Client: The site I want to cover sets greasy side chains such as Ile97 and Trp128 beside polar strand residues, two histidines and the positive charge of Arg199. How can one small protein satisfy all of them? The target is thiamine diphosphokinase from a Chloroflexota bacterium, and the starting binder is a 64-residue minibinder.
Target sequence: MQIVVALAGEIHDSGLVRSALNGAGLIVAADSGANRLRSLGILPHVVIGDLDSLQGDDLFNLKAVGVEFEPHPDPEQRTDGDVAIEYALKRGATSIIVVGLFGGPRYDHAVANLYLLTHPGLRQVPTWTVDGWTALTVLNGDGISQAHFHGQIGDYVTITAVSETVEGITTVGLKWPLANASFTRGLNEGTSNELINDRAMIQIASGTAFASHHFRSERLPTG
Starting binder: RKLTEEEREEVIEEIKEEAKEDVKDEDDDDEVEVNVSPDEDDDGTVIMVMVKVGNKHSFFVYVN

This is the structural model for those sequences.
């Protein structure tokens, strides 16, 4: 079952985001992520956290249509996003898509949310974040270590080291190919590579990296 | 133009097969996990498929 986790950050509406939400077997909203989804006309199945972030009649209306509410079990120890990811795993997620990861005023939350993608329980679960026309995944040398991307010539692909080093980076189908390369965190050695055909592959041997695919907007449907 | 339901099902199956080929290796003992995120209600069709076999995954986005 594919599960969408909605965090409290901004959601830039797009066909990519809509496809993720419409295809979800379960939508879990962390905290005010329910408000973000409501702005898109989308109802979550479950809301994680306390109810203080919901506005006006939203709580009443959501309960009336059968939305489940799960209290945050330990709000002083864990974020709502952390709990939402673990709830998704408990519900048997075979893949996870996160929306609302960035875009709020709180940079500390945005950084914490990004690092949720490195949650140990996700090591063997395909996990993506999508916003607008950008998708980003996590690769682990001791977990899911290879990703295939499908898109169009000229789409941007970025590889970012999350661990201190990432080794054995090998790519196919990119303008600047890598063969058993090593990246060091903080040097930003893999930004804005490009597809040279309709697909690419990225593989790592050790460490943790983010890999992102940005779909070029001039070649996408209006919307 | 909007895809018919039959056309959309054909595209989904084609995408699934391509995504499976990305992650398929000579060891066929691995379990194939397929997740489909079709958009049924829009005027422009965006379909996403994720496939996982072992430590590999494929993320396929179809845009009509």
């Amino acid at each position: 079952m594919q599960i969408v986790v909605a965090l409290a950050g901004e959601i830039h509406d797009s066909g990519l985001v809509r496809s993720a939400l419409n295809g979800a077997g379960l939508i879990v909203a962390a905290d005010s992520g329910a408000n973000r989804l409501r702005s898109l006309g989308i109802l979550p199945h479950v809301v994680i956290g306390d109810l203080d972030s919901l506005q006006g009649d939203d709580l009443f209306n959501l309960k009336a249509v059968g939305v489940e509410f799960e209290p945050h079990p330990d709000p002083e120890q864990r974020t709502d996003g952390d709990v939402a990811i673990e709830y998704a795993l408990k519900r048997g997620a075979t893949s996870i898509i996160v929306v609302g990861l960035f875009g709020g005023p709180r940079y500390d939350h945005a950084v914490a949310n990004l690092y949720l993608l490195t949650h140990p329980g996700l090591r063997q679960v395909p996990t993506w974040t999508v916003d607008g026309w950008t998708a980003l995944t996590v690769l682990n040398g001791d977990g899911i270590s290879q990703a295939h991307f499908h898109g169009q010539i000229g789409d941007y692909v970025t590889i970012t080291a999350v661990s201190e080093t990432v080794e054995g980076i090998t790519t196919v189908g990119l303008k600047w190919p890598l063969a058993n390369a090593s990246f060091t965190r903080g040097l930003n050695e893999g930004t804005s590579n490009e597809l040279i055909n309709d697909r690419a592959m990225i593989q790592i041997a050790s460490g943790t990296a983010f890999a992102s695919h940005h779909f070029r907007s001039e070649r996408l449907p209006t919307g | 133009r909007k895809l018919t339901e039959e056309e959309r099902e054909e595209v989904i199956e084609e995408i699934k097969e391509e995504a499976k080929e990305d992650v398929k290796d000579e060891d066929d003992d691995d379990e194939v996990e397929v997740n489909v995120s079709p958009d049924e209600d829009d005027d422009g069709t965006v379909i996403m498929v994720m496939v996982k076999v072992g430590n590999k995954h494929s993320f396929f986005v179809y845009v009509n």

Consultant: Each patch needs its own chemistry. In the starting model, the binder's Glu18 and Asp22, on its helix, face the target's Arg199. Its strand 3 pairs backbone to backbone with the target strand running from Gln146 to His150, and its Met48 and Met50 cover greasy ground. All of this, structures and outcomes alike, is computed rather than measured: the binding predictions rest on how a model scores the interface, and whether any of these proteins really binds is unknown. A mutant predicted to bind better becomes the reference; otherwise the reference stands.

Client: Can you tell me whether lysine 52 to threonine, on the binder's strand 2, is predicted to improve or worsen binding to the target?

Consultant: It is predicted to worsen it. Lys52 lies along the target's Pro126 and Ile144. The mutant's model is too uncertain to show what Thr52 does there. Size is a likely reason: threonine is much shorter, so it has less side chain to cover those two residues.

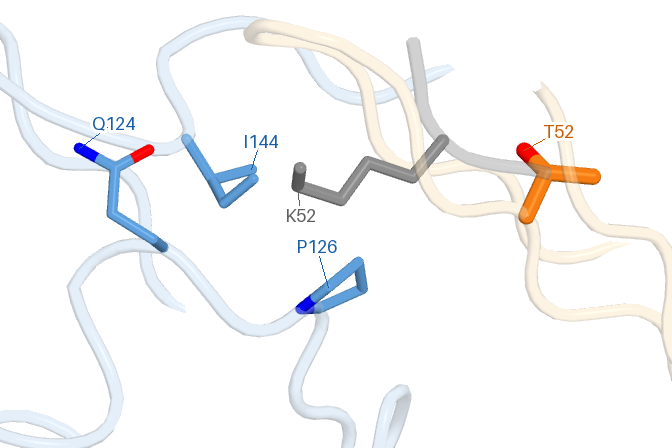
Lysine 52 to threonine, near the target's Gln124, Pro126 and Ile144, with the old side chain in gray, the new one in orange and the target's residues in blue. In every panel, a dashed line is a polar contact in that particular model; the discussion ignores those that don't recur across predictions.

Client: Where does the serine 37 to glycine variant, on strand 1, stand relative to the reference in predicted binding?

Consultant: About level with it, so the reference stays. Ser37 rests against the target's Ser19, while Gly37 only grazes Ser19 and Gly23. Serine's side chain is small, so perhaps little was there to lose.

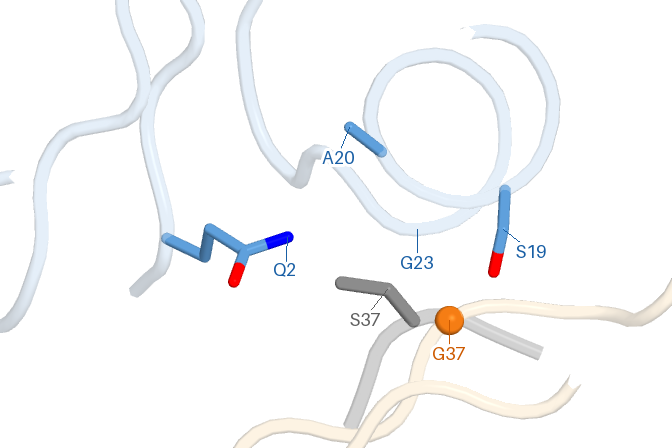
Serine 37 to glycine, near the target's Gln2, Ser19, Ala20 and Gly23.

Client: Would a triple mutant hurt the binder's predicted grip? It combines aspartate 22 to lysine on the helix, methionine 50 to leucine on strand 2, and valine 61 to methionine on strand 3.

Consultant: Yes, it is predicted to weaken binding. Asp22 forms a salt bridge with the target's Arg199 and hydrogen bonds to His148 and His150. Met50 covers Gln2, Ile97 and Trp128, and Val61 touches Leu16 and Phe215. None of the three replacements is placed reliably in the model. Lysine would bring a positive charge towards Arg199, which probably hurts, but the mutations came together and the blame can't be divided.

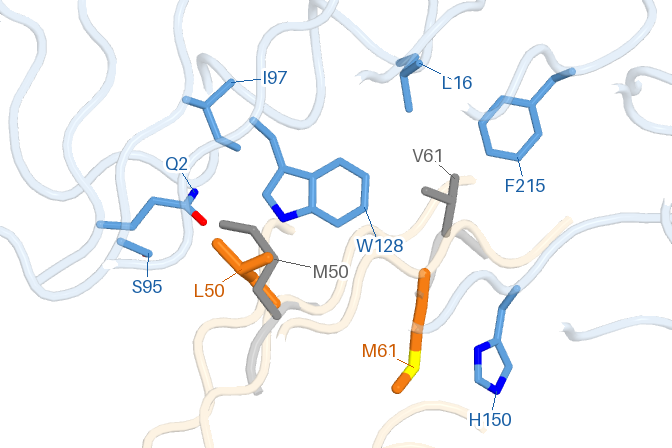
Methionine 50 to leucine and valine 61 to methionine, near the target's Gln2, Leu16, Ser95, Ile97, Trp128, His150 and Phe215.

Client: Next, aspartate 39 to glutamate on strand 1, with histidine 57 to glutamine and phenylalanine 59 to methionine on strand 3. Is predicted binding improved or worsened?

Consultant: Improved, and this mutant becomes the reference. Asp39 has no steady contact, whereas Glu39 reaches the target's Gly15 and hydrogen-bonds to its backbone. Gln57 gives up His57's contact with Pro126 but gains hydrogen bonds to Trp128 and Thr137. Met59 keeps Trp128 and loses Ala135. The strand pairing survives at both positions. The new polar bonds may account for the gain, though no single mutation can be credited.

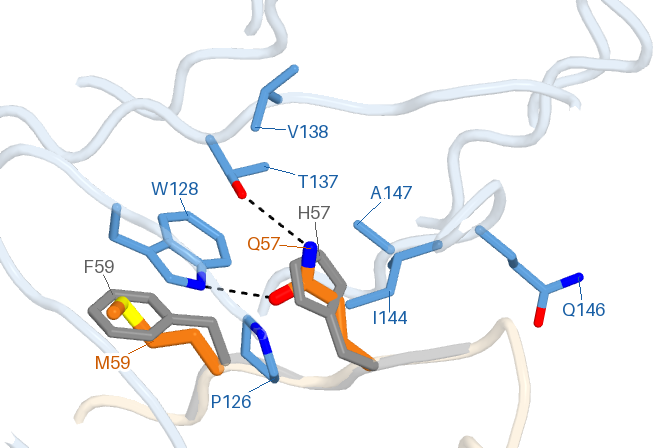
Histidine 57 to glutamine and phenylalanine 59 to methionine, near the target's Pro126, Trp128, Thr137, Val138, Ile144, Gln146 and Ala147.

Client: Where would the mutant with aspartate 42 to alanine, in a loop, plus lysine 56 to serine and valine 61 to isoleucine, both on strand 3, stand against the reference?

Consultant: Far behind it, by prediction. Position 42 has no steady contact before or after. Ser56 still touches the target's Gln146 and adds a hydrogen bond to it, and Ile61 meets the same Leu16 and Phe215 as Val61. Elsewhere, Lys52 loses a hydrogen bond to the backbone of Gln124 and Asn55 loses one to Ser145, while Asn35, Ser37 and Glu39 gain contacts. The lost bonds may contribute, but the contacts don't explain so large a drop.

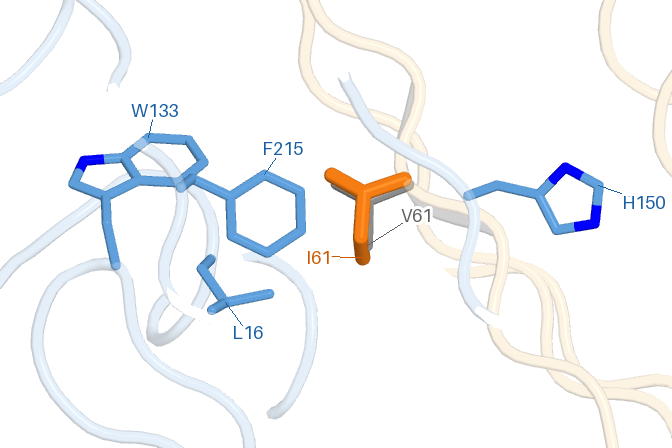
Valine 61 to isoleucine, near the target's Leu16, Trp133, His150 and Phe215.

Client: Would serine 58 to histidine, on strand 3, hurt the predicted grip on the target?

Consultant: Yes, binding is predicted to weaken. Ser58 merely skims the target's His148 and His150. His58 presses against His148 and hydrogen-bonds to His150, yet the binder's Asp22 loses its own hydrogen bonds to both. The larger ring probably displaces Asp22, costing more than it brings.

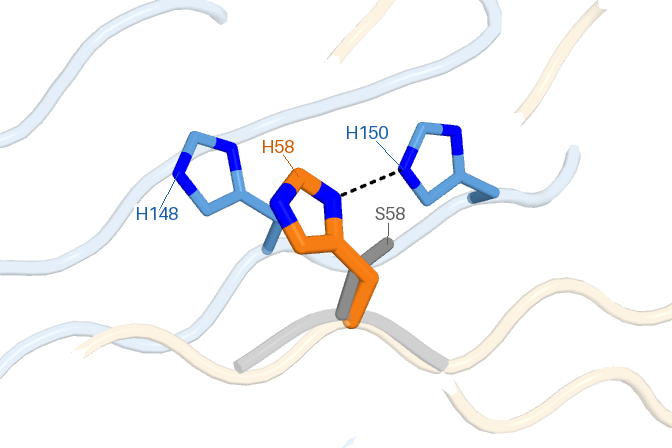
Serine 58 to histidine, near the target's His148 and His150.

Client: Does proline 38 to valine, on strand 1, improve or worsen predicted binding?

Consultant: It improves it, and Val38 is carried forward in a new reference. Pro38 has no steady contact with the target; Val38 makes a backbone hydrogen bond to Asn22. Nearby, Asn35 gains a hydrogen bond to Ser95 and contact with Gln2, and Glu39 now touches Ser19. Proline's ring restricts the backbone, so removing it may let this strand settle against the target.

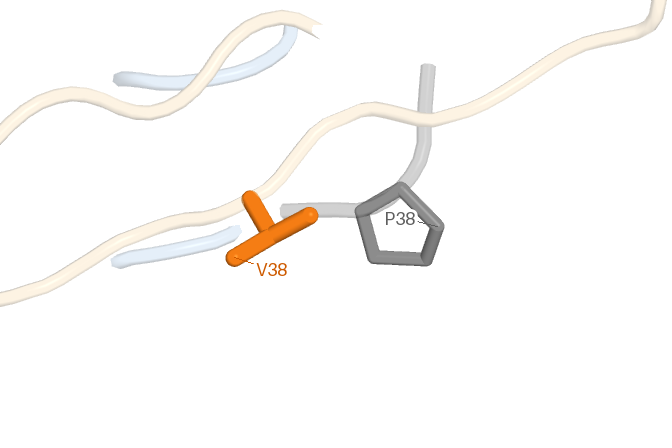
Proline 38 to valine, with the old binder laid onto the new pose and no target residue close enough to be drawn.

Client: And where does aspartate 43 to asparagine, in the loop after strand 1, stand relative to the reference?

Consultant: Level with it, as far as the predictions can tell. Asp43 only brushes the target's Pro221, and Asn43 has no steady contact. Removing the charge probably matters little because it had no charged partner here.

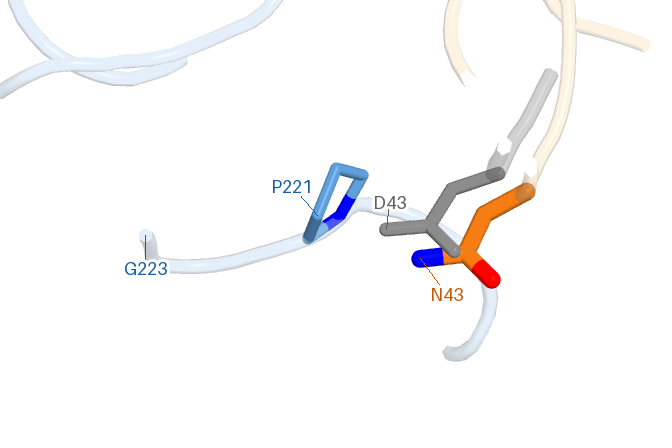
Aspartate 43 to asparagine, near the target's Pro221 and Gly223.

Client: Would valine 61 to leucine, on strand 3, hurt the predicted grip?

Consultant: Yes, it is predicted to bind less well. Leu61 keeps Val61's contacts with the target's Leu16 and Phe215 and adds Trp133. Its neighbors shift, however: Val46 loses Trp133, and Met48 trades Leu16 for Ser19, although Met59 gains Ala135 and Phe215. The bulkier side chain probably crowds a spot that valine already fills.

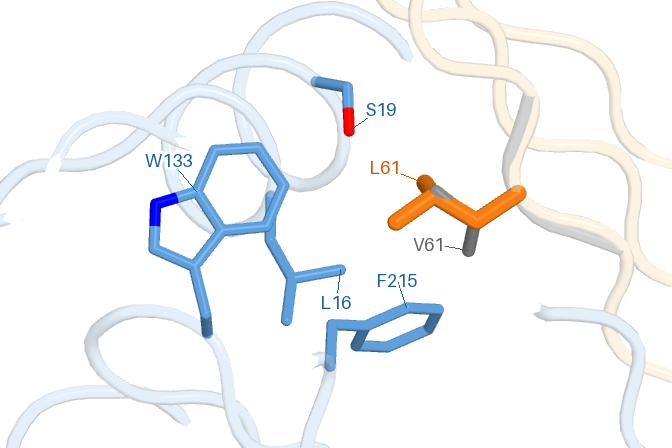
Valine 61 to leucine, near the target's Leu16, Ser19, Trp133 and Phe215.

Client: Is asparagine 55 to arginine, in the loop between strands 2 and 3, predicted to improve or worsen binding?

Consultant: Neither; it looks neutral, and Asn55 stays. Both residues pair through their backbone with the target's Ser145 and Gln146. Asn55 also hydrogen-bonds to Ser145, while Arg55 reaches the backbone of Gly141 and Gly143 instead. One set of polar contacts seems to replace the other at no net gain.

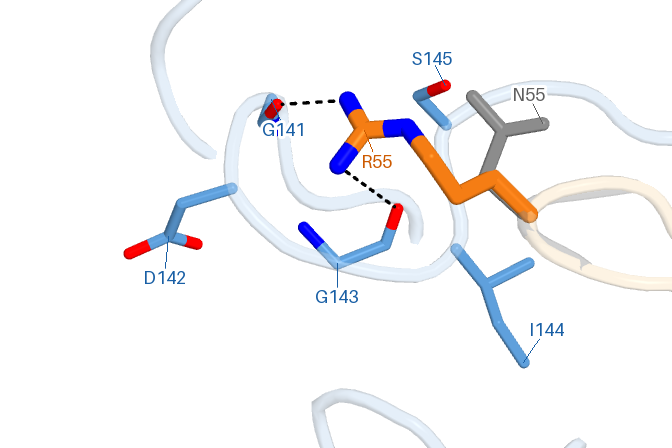
Asparagine 55 to arginine, near the target's Gly141, Asp142, Gly143, Ile144 and Ser145.

Client: Where does glutamine 57 to tyrosine, on strand 3, place the mutant relative to the reference?

Consultant: Far behind, by prediction. Tyr57 touches more of the target than Gln57 does, adding Pro126 and Gln146. It keeps the strand pairing and the hydrogen bond to Thr137 but loses the one to Trp128. Meanwhile, Met50 swaps Ile97 for Pro126, and Ser37 gains a hydrogen bond to Ser19. The large ring may crowd Met50, though the contacts don't fully explain the size of the fall.

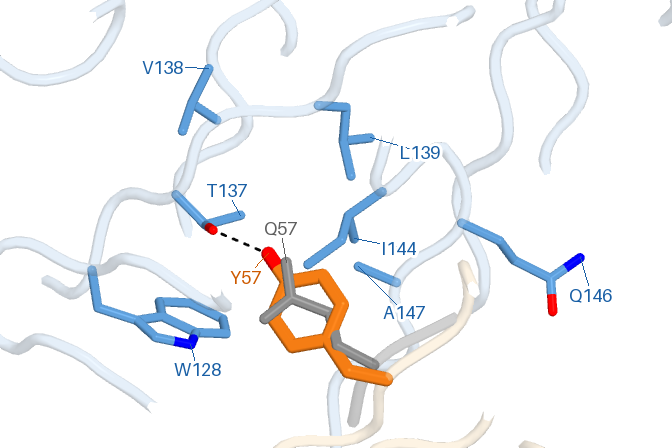
Glutamine 57 to tyrosine, near the target's Trp128, Thr137, Val138, Leu139, Ile144, Gln146 and Ala147.

Client: Would methionine 48 to asparagine, on strand 2, hurt the predicted grip?

Consultant: No, binding is predicted to hold about steady, and Met48 remains. It covers the target's Leu16 and Ala20, whereas Asn48 only skims Leu16 and Ser19. A smaller, polar side chain would be expected to cost something against greasy residues, and the contacts don't show why it doesn't.

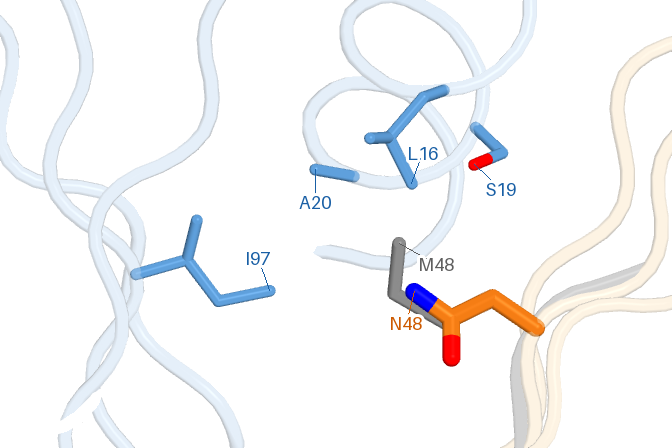
Methionine 48 to asparagine, near the target's Leu16, Ser19, Ala20 and Ile97.

Client: Does methionine 50 to isoleucine, also on strand 2, improve or worsen predicted binding?

Consultant: Neither, to any clear degree. Ile50 keeps Met50's contact with the target's Ile97 but exchanges Trp128 for Pro126. Asn35 and Ser37 pick up hydrogen bonds to Thr94 and Gln2, and Lys52 touches Gln124. One greasy side chain probably stands in for another here.

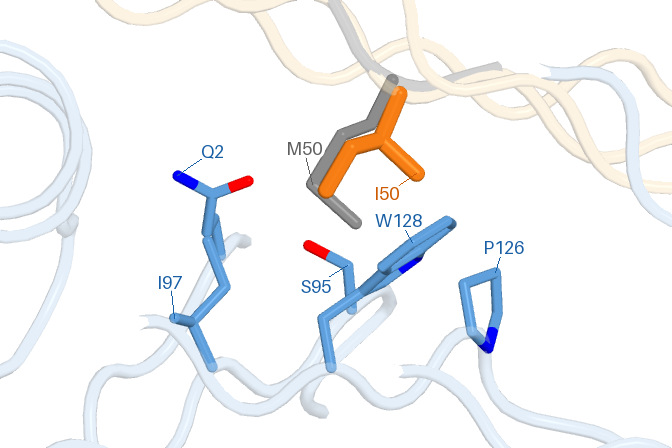
Methionine 50 to isoleucine, near the target's Gln2, Ser95, Ile97, Pro126 and Trp128.

Client: Where does aspartate 41 to threonine, near the end of strand 1, stand against the reference?

Consultant: Roughly level in predicted binding, so Asp41 stays. It has no steady contact, and Thr41 only grazes the target's Pro221 and Gly223. Ser37 gains a hydrogen bond to Ser19 and Val46 touches Pro221. A small side chain at the rim probably has little to grip.

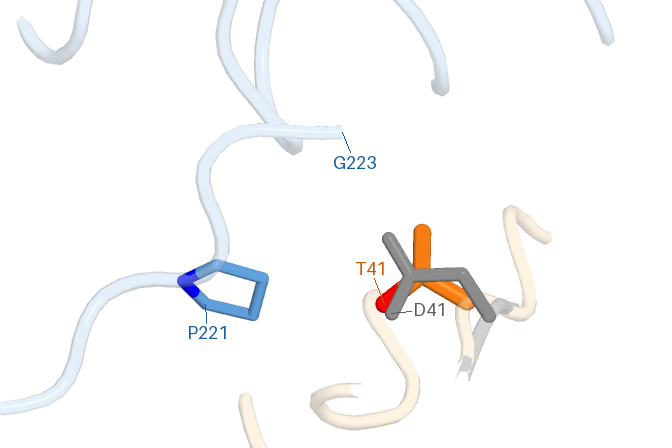
Aspartate 41 to threonine, near the target's Pro221 and Gly223.

Client: Serine 37 to glycine again, this time on a reference that carries Val38, Glu39, Gln57 and Met59. Would it hurt the predicted grip?

Consultant: No, it is now predicted to improve it, and Gly37 joins the reference. Ser37 hydrogen-bonds to the backbone of the target's Ser19; Gly37 only skims Ser19, Asn22 and Gly23. In exchange, Asn35 drops its bond to Ser95 and makes new ones to Gln2 and the backbone of Gly23. Having no side chain, glycine may give Asn35 room to do so. The same mutation was neutral earlier, so its value seems to depend on its surroundings.

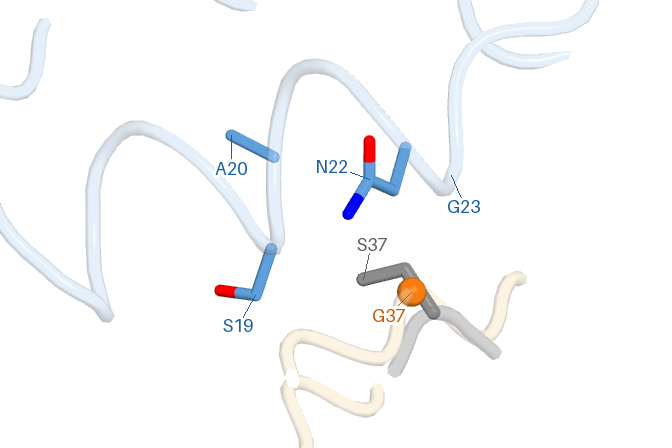
Serine 37 to glycine in the later reference, near the target's Ser19, Ala20, Asn22 and Gly23.

Client: Aspartate 22 to glutamate on the helix, valine 46 to glycine on strand 2 and serine 58 to leucine on strand 3, all together: is predicted binding better or worse?

Consultant: Far worse. Glu22 still hydrogen-bonds to the target's His148 and His150 and adds a salt bridge with Arg199, and Leu58 covers both histidines. Gly46, though, loses Val46's contacts with Gly15 and Trp133 and only brushes Ser19. Glu39 also loses Ser19, and Met50 loses Ile97. The missing valine side chain is a plausible cause, but nothing here separates it from the other two mutations.

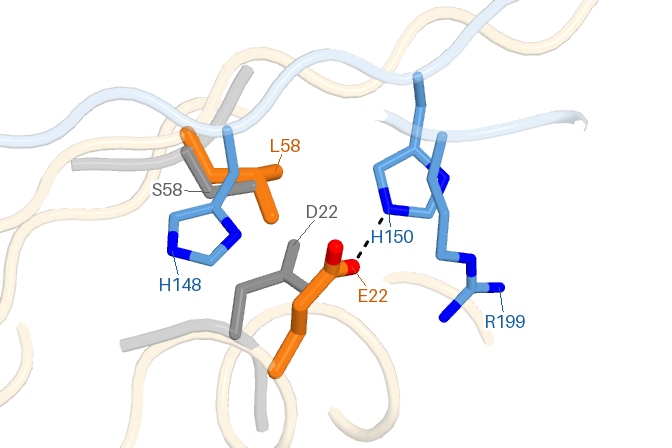
Aspartate 22 to glutamate and serine 58 to leucine, near the target's His148, His150 and Arg199.

Client: Where does tyrosine 62 to phenylalanine, on strand 3, stand relative to the reference?

Consultant: About level, by prediction. Neither Tyr62 nor Phe62 has a steady contact with the target, so losing the hydroxyl probably changes nothing that the target meets.

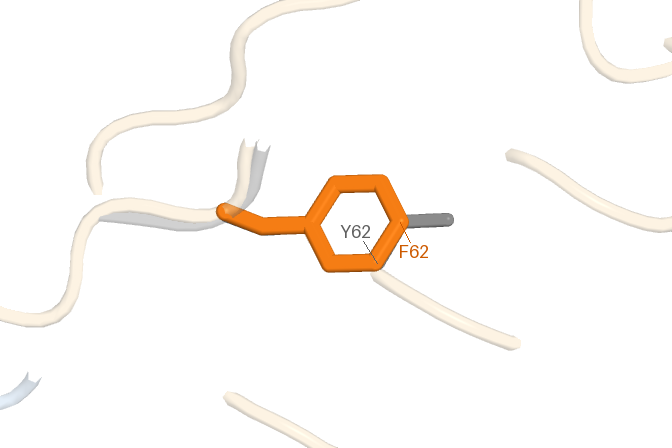
Tyrosine 62 to phenylalanine, with no target residue close enough to be drawn.

Client: Would changing three strand 3 residues to isoleucine, namely lysine 56, phenylalanine 60 and valine 61, hurt the predicted grip?

Consultant: Yes, it is predicted to weaken binding. Each isoleucine keeps its predecessor's partners on the target: Gln146 for position 56, His150 for 60, and Leu16 and Phe215 for 61. The losses fall elsewhere, where Asn35 gives up its hydrogen bond to Gln2 and Met59 its backbone pairing with His150. Those lost bonds may explain the result, but no one mutation can be singled out.

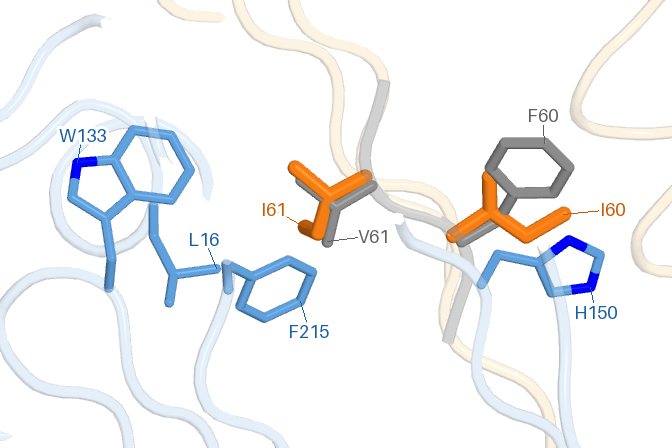
Valine 61 to isoleucine and phenylalanine 60 to isoleucine, near the target's Leu16, Trp133, His150 and Phe215.

Client: Which design is the overall best, then?

Consultant: The reference as it now stands, with Gly37, Val38, Glu39, Gln57 and Met59. It is predicted to bind far better than the starting design.
Final binder: RKLTEEEREEVIEEIKEEAKEDVKDEDDDDEVEVNVGVEEDDDGTVIMVMVKVGNKQSMFVYVN

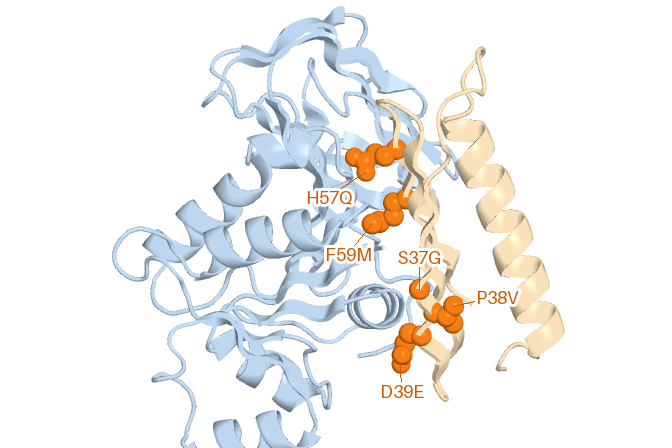
The whole final complex, with the target in pale blue, the binder in pale orange and the side chains that differ from the start shown as orange spheres.

Client: What does this target want from a binder?

Consultant: The predictions favor a strand 3 that pairs with the target from Gln146 to His150 and carries side chains of the right size. Position 57 suits glutamine, which bonds to Trp128 and Thr137; tyrosine there is strongly disfavored. Position 61 suits valine. Leucine alone does worse, and isoleucine and methionine appear only in losing combinations. Position 58 is best kept small, since histidine costs binding.

On strand 2, position 52 favors a long lysine beside Pro126 and Ile144 over a short threonine. Positions 48 and 50 face greasy residues but look tolerant, as asparagine and isoleucine respectively hold level. Val46 fills a spot by Trp133, and glycine there appears only in a losing combination.

On strand 1, valine is favored over proline at 38, and glycine at 37 helps once the neighboring changes are in place. Glu39 arrived in a winning group, so its own share is uncertain. On the helix, acids at 18 and 22 suit Arg199 and the histidines. Lysine at 22 looks unwise on charge grounds, though it was never tried alone.

Above all, avoid adding bulk just to touch more of the target. His58, Leu61 and Tyr57 all gain contacts, and all are predicted to bind less well.